Target, lysozyme from Termitoidae: MSRYVLLTLLICSLLHWAEPQFDPVSTECLQCICEATSNCDFNIGCSPNTCGPYAMTWGYWNDGQRPVLDQDSSYADGAYTRCANDKWCAERAVQNYMLRYGHDCNGDEEITCYDYAAIHRSGSNNCGAQLDSEYVNKLVNCMTQYSIY

Starting minibinder: QRPVKTLEELREYQEAYERNPAAPDAHSEAFYEFARQNGFFPGNSSSGYFQAQLRLFEKGLIELADLNPEDFELTPELRRQLEELLRKHGRRQ

Modelled complex:
Amino acid sequence: MSRYVLLTLLICSLLHWAEPQFDPVSTECLQCICEATSNCDFNIGCSPNTCGPYAMTWGYWNDGQRPVLDQDSSYADGAYTRCANDKWCAERAVQNYMLRYGHDCNGDEEITCYDYAAIHRSGSNNCGAQLDSEYVNKLVNCMTQYSIY
Amino acid sequence: QRPVKTLEELREYQEAYERNPAAPDAHSEAFYEFARQNGFFPGNSSSGYFQAQLRLFEKGLIELADLNPEDFELTPELRRQLEELLRKHGRRQ
């Protein structure tokens, strides 16, 4: 491999890492996912198995690389709960989760907000499954409002 | 990570959470470990956790009372599976 190809691969890797907004899910799409999930209720708290406006499980947070608030630790008691109930931390977990599991569910060569919302609701291995009508109605209304798909 | 291999171990975490529900971290992690230790990886979404509960129940590793459908976001398919399971097993008393 030539020196220029190796150097180019290293530079591209660093540039990708250095781009602060290379998150797969747009801000508008995140808003629509939380609207569809919980009406974006950041005071919703926890059930025994989920926390926050994204209804995040410990397993989801773990798959999202266990992001934490400033001055927190991924092994600290309550770190998952504090993250899932915080807007920025929870959305970091969603972004990391979708970097890992995001894909084109219907084969049209685009990953849409609908795809991300289906993956969020049903998991990456089942994103073609029928979604419940209340979730879809809230999701589509929000997506239409933002002119996204 | 402490193993959670038996239903009694899993229920200890559930009972601890119920007595002091300040943070579900240990309980939600314990379910993940229980499923994994019994050869099952739970789904990585809210509906995936419940799907794992259904599969563990089918294998006899948890009981009907250990299902928590109210804690999760159920797809129509999962709701149909729960209804069929309750018709077959839960309605029996």

All structures and outcomes here are computed predictions, and none has been checked by experiment.

## Candidate 1

The starting design is the first reference. Its loop residue Asn44 only grazes the target's Tyr60, Asp63, Tyr97 and Tyr101. What does N44D do?

Result: Predicted binding is reduced. Asp44 hydrogen-bonds to and packs against the target's Tyr97, but also lies near its Asp63. In this pose, repulsion between the two carboxylates probably outweighs the new contacts.

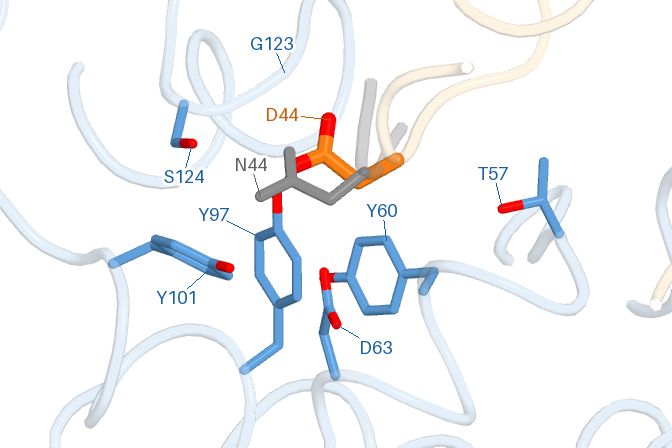
N44D near target Asp63, Tyr97 and Tyr101, with the old side chain gray, the new one orange and target residues blue. These views use one predicted model apiece and draw its polar contacts as dashes; the text follows the consensus of the predictions, so the two can differ.

## Candidate 2

Binder Asp25, in helix 2, hydrogen-bonds to the target backbone from Gly78 to Thr81. In a binder loop, Asp71 contacts target Pro48 and Asn49, while Glu73 forms a salt bridge with target Arg121. How does D25M+D71Y+E73W fare?

Result: Predicted binding is much weaker, with no reliable pose. Removing three carboxylates plausibly dismantles several polar anchors, though their separate costs are unknown.

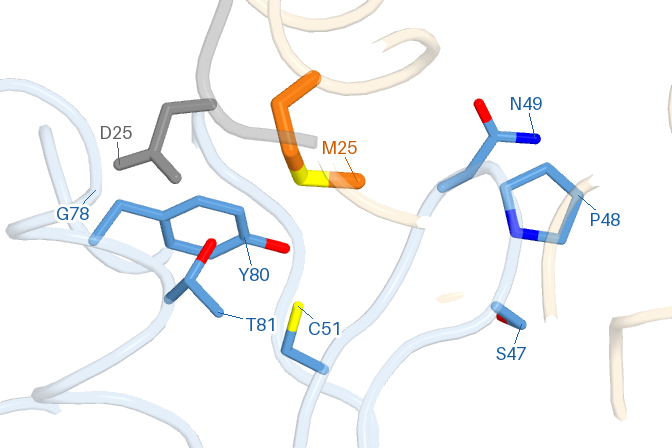
D25M beside target Gly78, Tyr80 and Thr81.

## Candidate 3

Besides its hydrogen bonds, binder Asp25 packs against target Gly78 and Tyr80. Binder loop residues Asn44 and Thr75 make only glancing contacts, the latter with target Ser122 and Gln130. What follows from D25F+N44L+T75S?

Result: This is a far poorer predicted binder, and its placement is uncertain. Phenylalanine cannot accept hydrogen bonds from backbone NH groups as aspartate does, making D25F a likely but unproven cause.

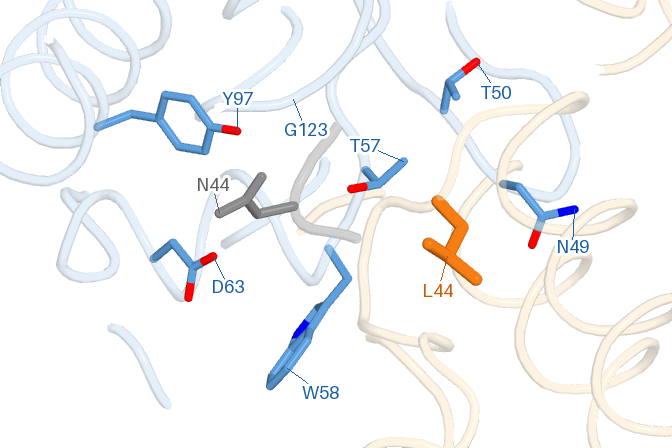
N44L overlaid on the reference pose, near target Asp63, Tyr97 and Gly123.

## Candidate 4

Binder Tyr32, in helix 2, rests on target Trp58 and Gly59. Binder Tyr49, in helix 3, contacts target Thr57 and Gly59, and binder Pro76, in helix 4, lies against target Gln130, Leu131 and Asp132. What is the effect of Y32P+Y49A+P76R?

Result: Predicted affinity decreases sharply, and no dependable complex emerges. Two aromatic rings disappear from one patch, and a proline may also distort helix 2.

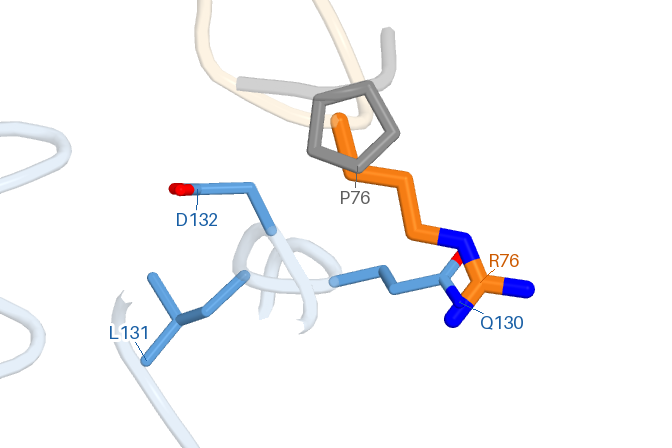
P76R overlaid on the reference pose, beside target Gln130, Leu131 and Asp132.

## Candidate 5

In binder helix 2, Pro24 packs against target Cys46 and Thr81, and Ser28 hydrogen-bonds to the backbone of target Trp58. Binder Asp71 hydrogen-bonds to target Asn49. How does P24F+S28M+D71R compare with the reference?

Result: Predicted binding is greatly reduced, leaving the pose unresolved. All three side chains grow and one reverses charge, so crowding and lost hydrogen bonds are both possible explanations.

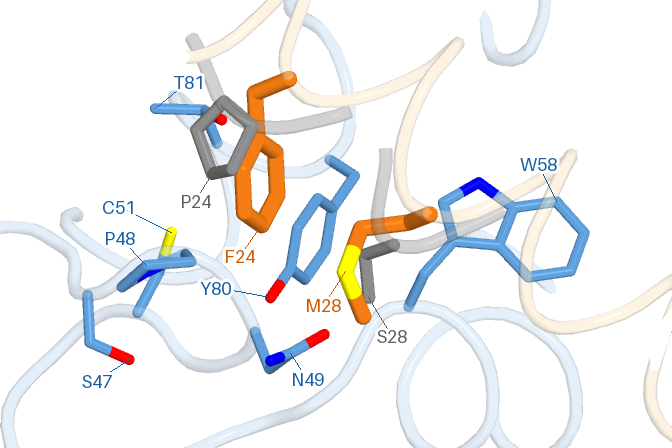
P24F+S28M overlaid on the reference pose, near target Pro48, Trp58 and Thr81.

## Candidate 6

Binder Asp71 both packs against target Pro48 and hydrogen-bonds to Asn49 beside it. What happens with D71L alone?

Result: Predicted binding is far weaker, without a trustworthy pose. Leucine has a similar branched shape but no polar atoms in its side chain, suggesting that packing alone is insufficient here. Losing Asp71 may also have contributed in candidates 2 and 5.

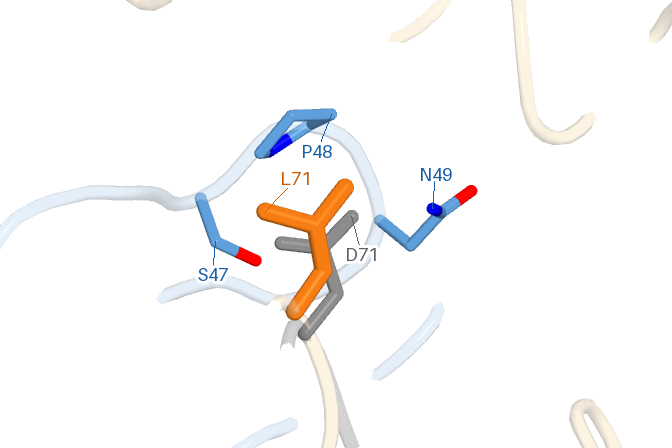
D71L overlaid on the reference pose, beside target Ser47, Pro48 and Asn49.

## Candidate 7

The binder's loop residue Ser45 hydrogen-bonds to the backbone of target Gly123. What does S45Y change?

Result: Predicted affinity decreases substantially. Tyr45 packs against target Thr37, Ala55 and Arg121, but the serine's hydrogen bond is gone, as is the salt bridge from binder Glu73 to target Arg121. The large ring appears to gain its contacts at the expense of more useful ones.

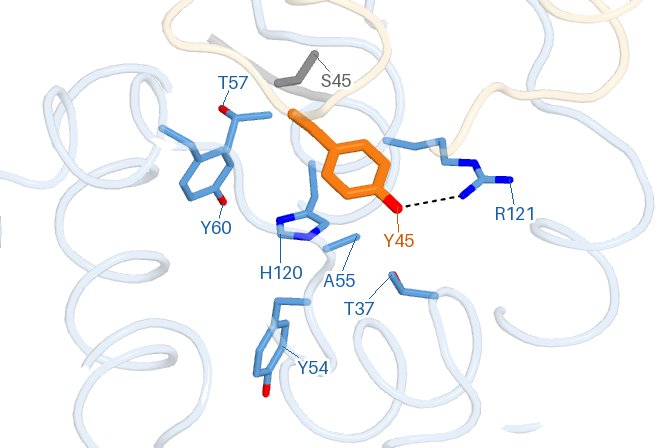
S45Y among target Thr37, Ala55 and Arg121.

## Candidate 8

Binder Tyr32 covers target Trp58 and Gly59. In a binder loop, Phe72 leans on target Asn49, and Thr75 brushes target Ser122 and Gln130. Where does Y32E+F72S+T75V leave the design?

Result: It is a much poorer predicted binder, with no convincing placement. Neither glutamate nor serine offers the broad face of an aromatic ring, so lost packing is a reasonable guess.

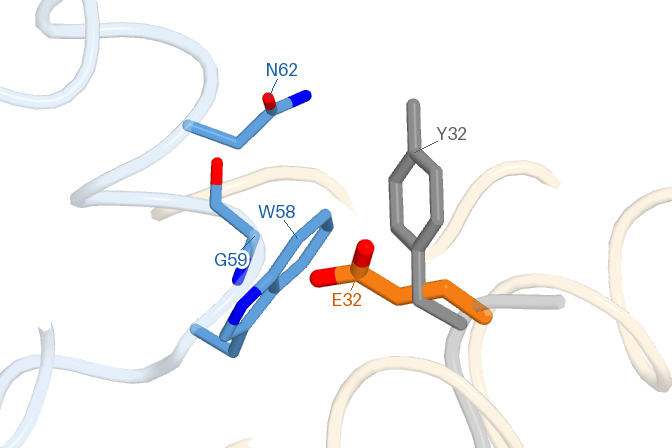
Y32E overlaid on the reference pose, near target Trp58, Gly59 and Asn62.

## Candidate 9

Ser28 and Glu29 of binder helix 2 both meet target Trp58, through a backbone hydrogen bond and packing respectively. Binder Phe72 touches target Asn49. What comes of S28E+E29I+F72Y?

Result: Predicted binding is strongly reduced, and the pose is unreliable. A longer, charged residue at 28 and a branched one at 29 may fit poorly around the tryptophan, although the added hydroxyl at 72 could also matter.

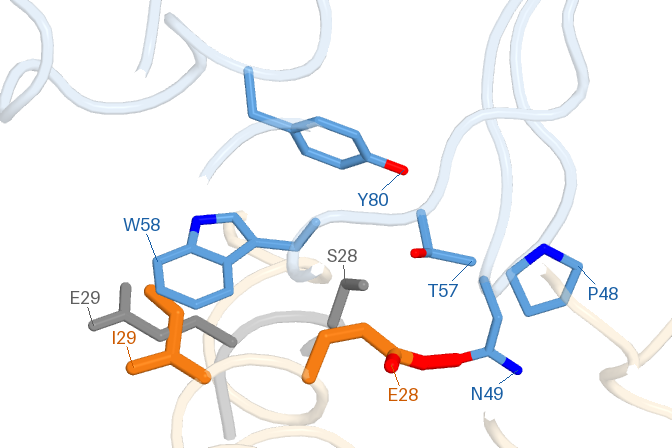
S28E+E29I near target Pro48, Trp58 and Tyr80.

## Candidate 10

Binder His27, in helix 2, and binder Asp71 both pack against target Pro48, while binder Ser28 hydrogen-bonds to target Trp58. How does H27R+S28A+D71E perform?

Result: Predicted affinity decreases markedly, with no well-defined complex. Keeping a negative charge at 71 is not enough in this combination. Glutamate's extra length, the lost ring at 27 or the lost hydroxyl at 28 could each contribute.

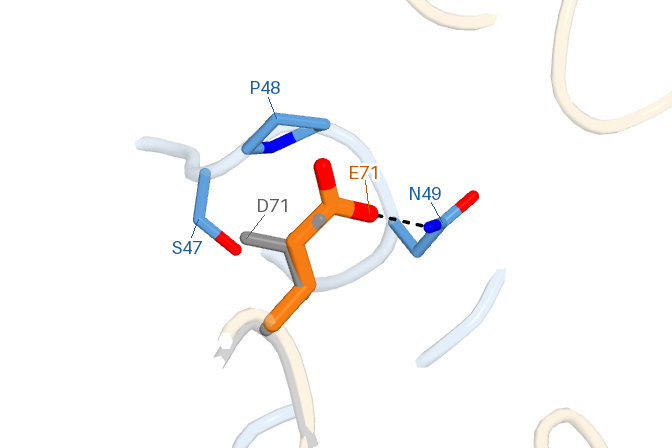
D71E beside target Ser47, Pro48 and Asn49.

## Candidate 11

Binder Asp25 engages the target backbone from Gly78 to Thr81. The binder's loop residue Leu74 skims target Asp132, and its Pro76 packs along target Gln130 to Asp132. What does D25L+L74F+P76A do?

Result: Predicted binding is weaker. Leu25 makes no lasting target contact, and Ala76 only grazes target Gln130. Phe74 gains packing and a backbone hydrogen bond with target Arg121, apparently too little to compensate. All three nonpolar replacements of Asp25 have now fared badly, though always alongside other mutations.

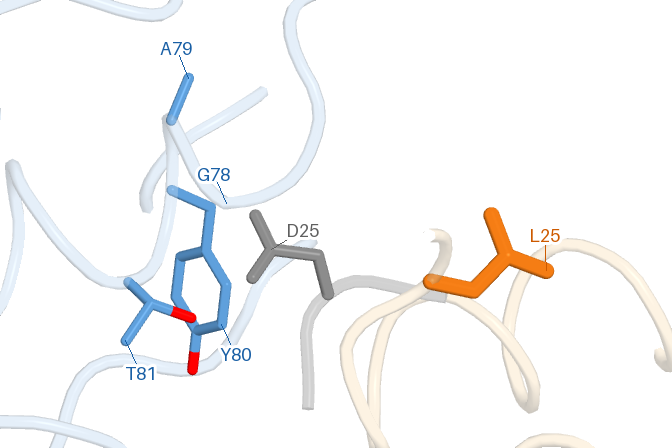
D25L beside target Gly78, Ala79, Tyr80 and Thr81.

## Candidate 12

Binder His27 rests on target Pro48, binder Asn44 lies loosely near target Asp63 and Tyr97, and binder Phe72 packs against target Asn49. What is the outcome of H27F+N44Q+F72K?

Result: Predicted binding is much weaker. Phe27 keeps the proline contact and the Gln44 backbone hydrogen-bonds to target Tyr97, but Lys72 merely brushes target Arg121. Binder Ser28 and Tyr49 also lose their hydrogen bonds to the target backbone. Trading the Phe72 ring for a positive charge near arginine may be part of the cost.

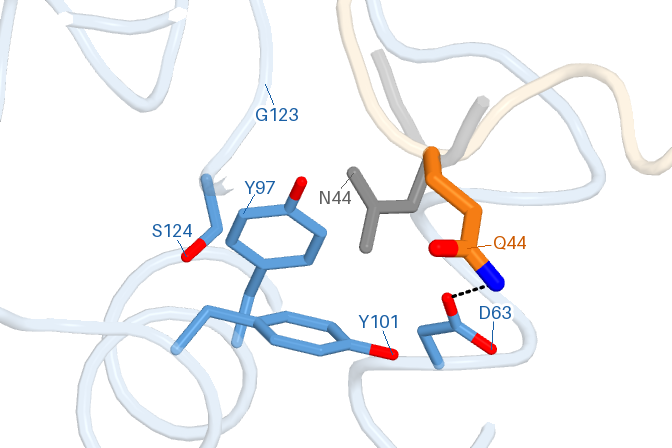
N44Q near target Asp63, Tyr97 and Tyr101.

## Candidate 13

Binder His27 contacts target Pro48, whereas Phe34 in binder helix 2 and Pro42 in a binder loop have no consistent target contact. How does H27W+F34Y+P42S fare?

Result: Predicted binding is improved, and this becomes the reference, carrying all three mutations forward. Trp27 packs against target Pro48, Tyr34 and Ser42 make no regular target contact, and binder Asp25 loses its bond to the backbone of target Thr81. A broader aromatic face may suit the proline ring, but indirect effects of the other two mutations cannot be excluded.

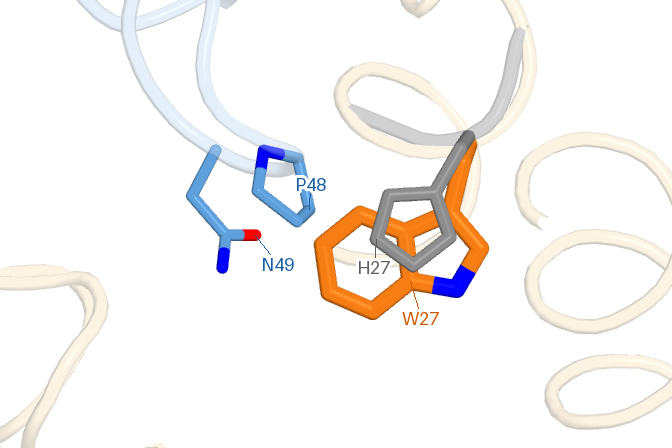
H27W beside target Pro48 and Asn49.

## Candidate 14

Tyr17 in binder helix 1 also packs against target Pro48. Binder Glu29 lies on target Trp58, and binder Leu74 just reaches target Asp132. What follows from Y17L+E29F+L74W?

Result: The candidate is a far poorer predicted binder, and its pose cannot be trusted. It removes a ring from beside the proline and adds bulk at two other sites, any of which might upset the fit.

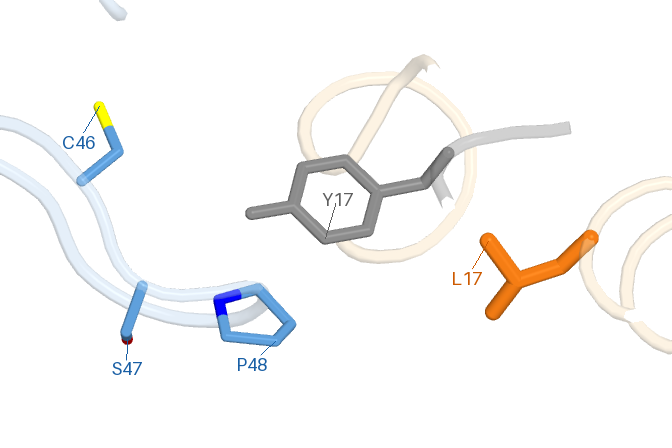
Y17L overlaid on the reference pose, near target Cys46, Ser47 and Pro48.

## Candidate 15

Gln14, in binder helix 1, has no persistent contact with the target. What is the effect of Q14R?

Result: Predicted affinity increases, and the design with Arg14 becomes the reference. The arginine packs against target Pro48, although binder Asp25 loses its bond to the backbone of target Tyr80. The gain belongs to this one mutation, perhaps because the longer side chain reaches a surface that glutamine misses.

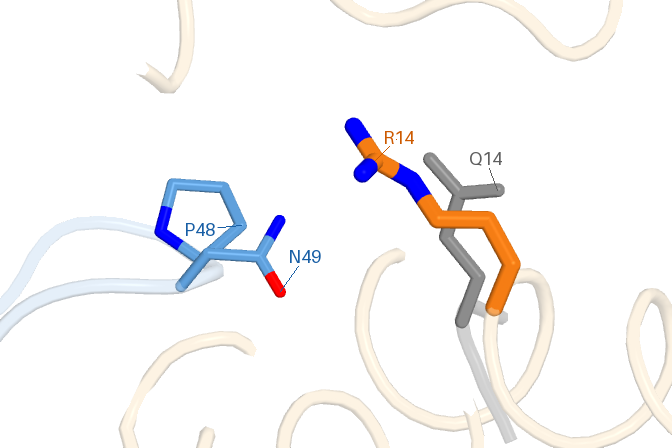
Q14R near target Pro48 and Asn49.

## Candidate 16

In the current reference, binder Asn44 packs against target Gly59 and hydrogen-bonds to target Asp63 and, through its backbone, Thr57. Gln53 in binder helix 3 and Glu63 in a binder loop make no sustained target contact. What does N44D+Q53E+E63S do?

Result: Predicted binding is stronger, and all three mutations enter the reference. The pose shifts, with Asp44 hydrogen-bonding to target Tyr97 and Ser124 and packing against Tyr97, Tyr101 and Gly123. Glu53 hydrogen-bonds to target Asn49, while Ser63 still has no stable contact. Binder Asp25 regains its bonds to the backbone of target Tyr80 and Thr81, and binder Ser28 switches its hydrogen bond from target Trp58 to Pro48.

N44D alone reduced predicted binding in candidate 1. Here the carboxylate seems to find hydrogen-bond donors without the close approach to target Asp63, so its value probably depends on context. No single mutation can be credited.

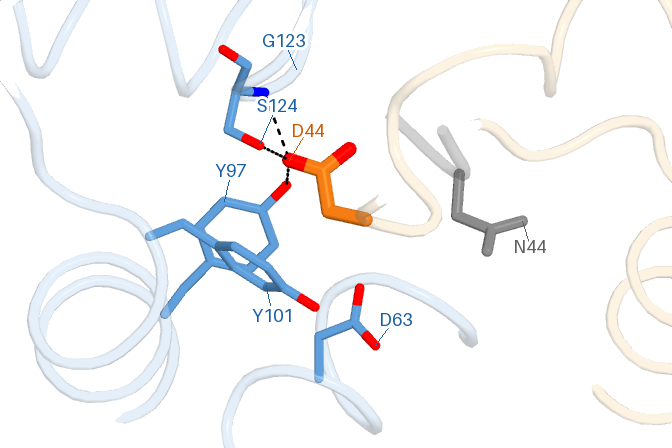
N44D near target Asp63, Tyr97, Tyr101 and Ser124, with the previous binder overlaid on the new pose.

## Candidate 17

Binder Glu29 and Tyr32 pack against target Trp58, and Tyr32 also contacts target Gly59 and hydrogen-bonds to Asn62. The binder's loop residue Ser47 lightly touches target Ser122. How does E29G+Y32Q+S47K compare?

Result: Predicted binding is greatly reduced, with no credible pose. Glycine and glutamine probably leave target Trp58 poorly covered, and glycine may loosen the helix. The role of Lys47 is unclear.

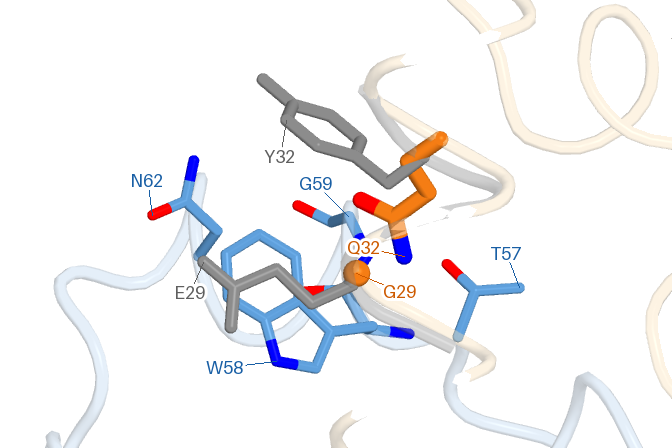
Y32Q+E29G overlaid on the reference pose, near target Trp58, Gly59 and Asn62.

## What the target favors

Candidate 16 is the best design overall. It carries Q14R+H27W+F34Y+P42S+N44D+Q53E+E63S and is a far better predicted binder than the start, with a confidently modelled interface.

Final sequence: QRPVKTLEELREYREAYERNPAAPDAWSEAFYEYARQNGFFSGDSSSGYFQAELRLFEKGLISLADLNPEDFELTPELRRQLEELLRKHGRRQ

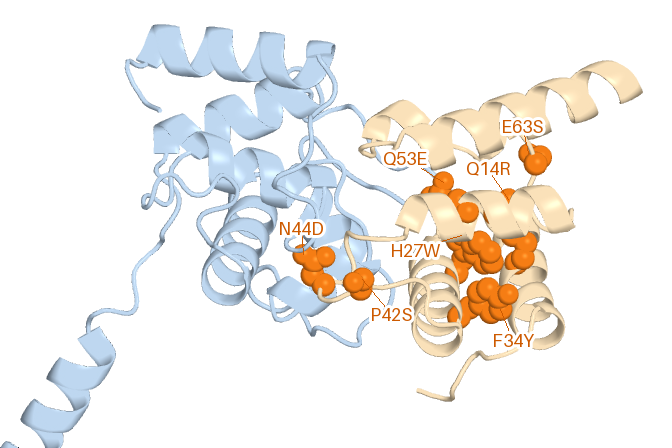
The final complex, with the target pale blue, the binder pale orange and side chains that differ from the start shown as orange spheres.

The predictions favor aromatic binder residues on two target patches: Tyr17 and Trp27 against Pro48, and Tyr32 and Tyr49 across Thr57, Trp58 and Gly59. Binder Ser28 and Glu29 add packing on target Trp58, and binder Phe72 covers target Thr50 and Thr57. Arginine is favored at binder position 14, although its proline contact does not persist in the final model.

Around this packing, the models favor well-placed polar groups. Binder Asp25 engages the target backbone from Gly78 to Thr81, Asp71 hydrogen-bonds to target Thr50, Glu53 to target Asn49, and Glu73 pairs with target Arg121. In the final pose, binder Ser42, Asp44 and Ser45 add hydrogen bonds to target Asn125, Tyr97 and Asp63 respectively.

The clearest things to avoid, each seen with a single mutation, are leucine at binder position 71, tyrosine at 45, and aspartate at 44 when the pose puts it close to target Asp63. The predictions also disfavor nonpolar residues at 25 and loss of the rings at 32 and 72, though that evidence comes only from combined mutations.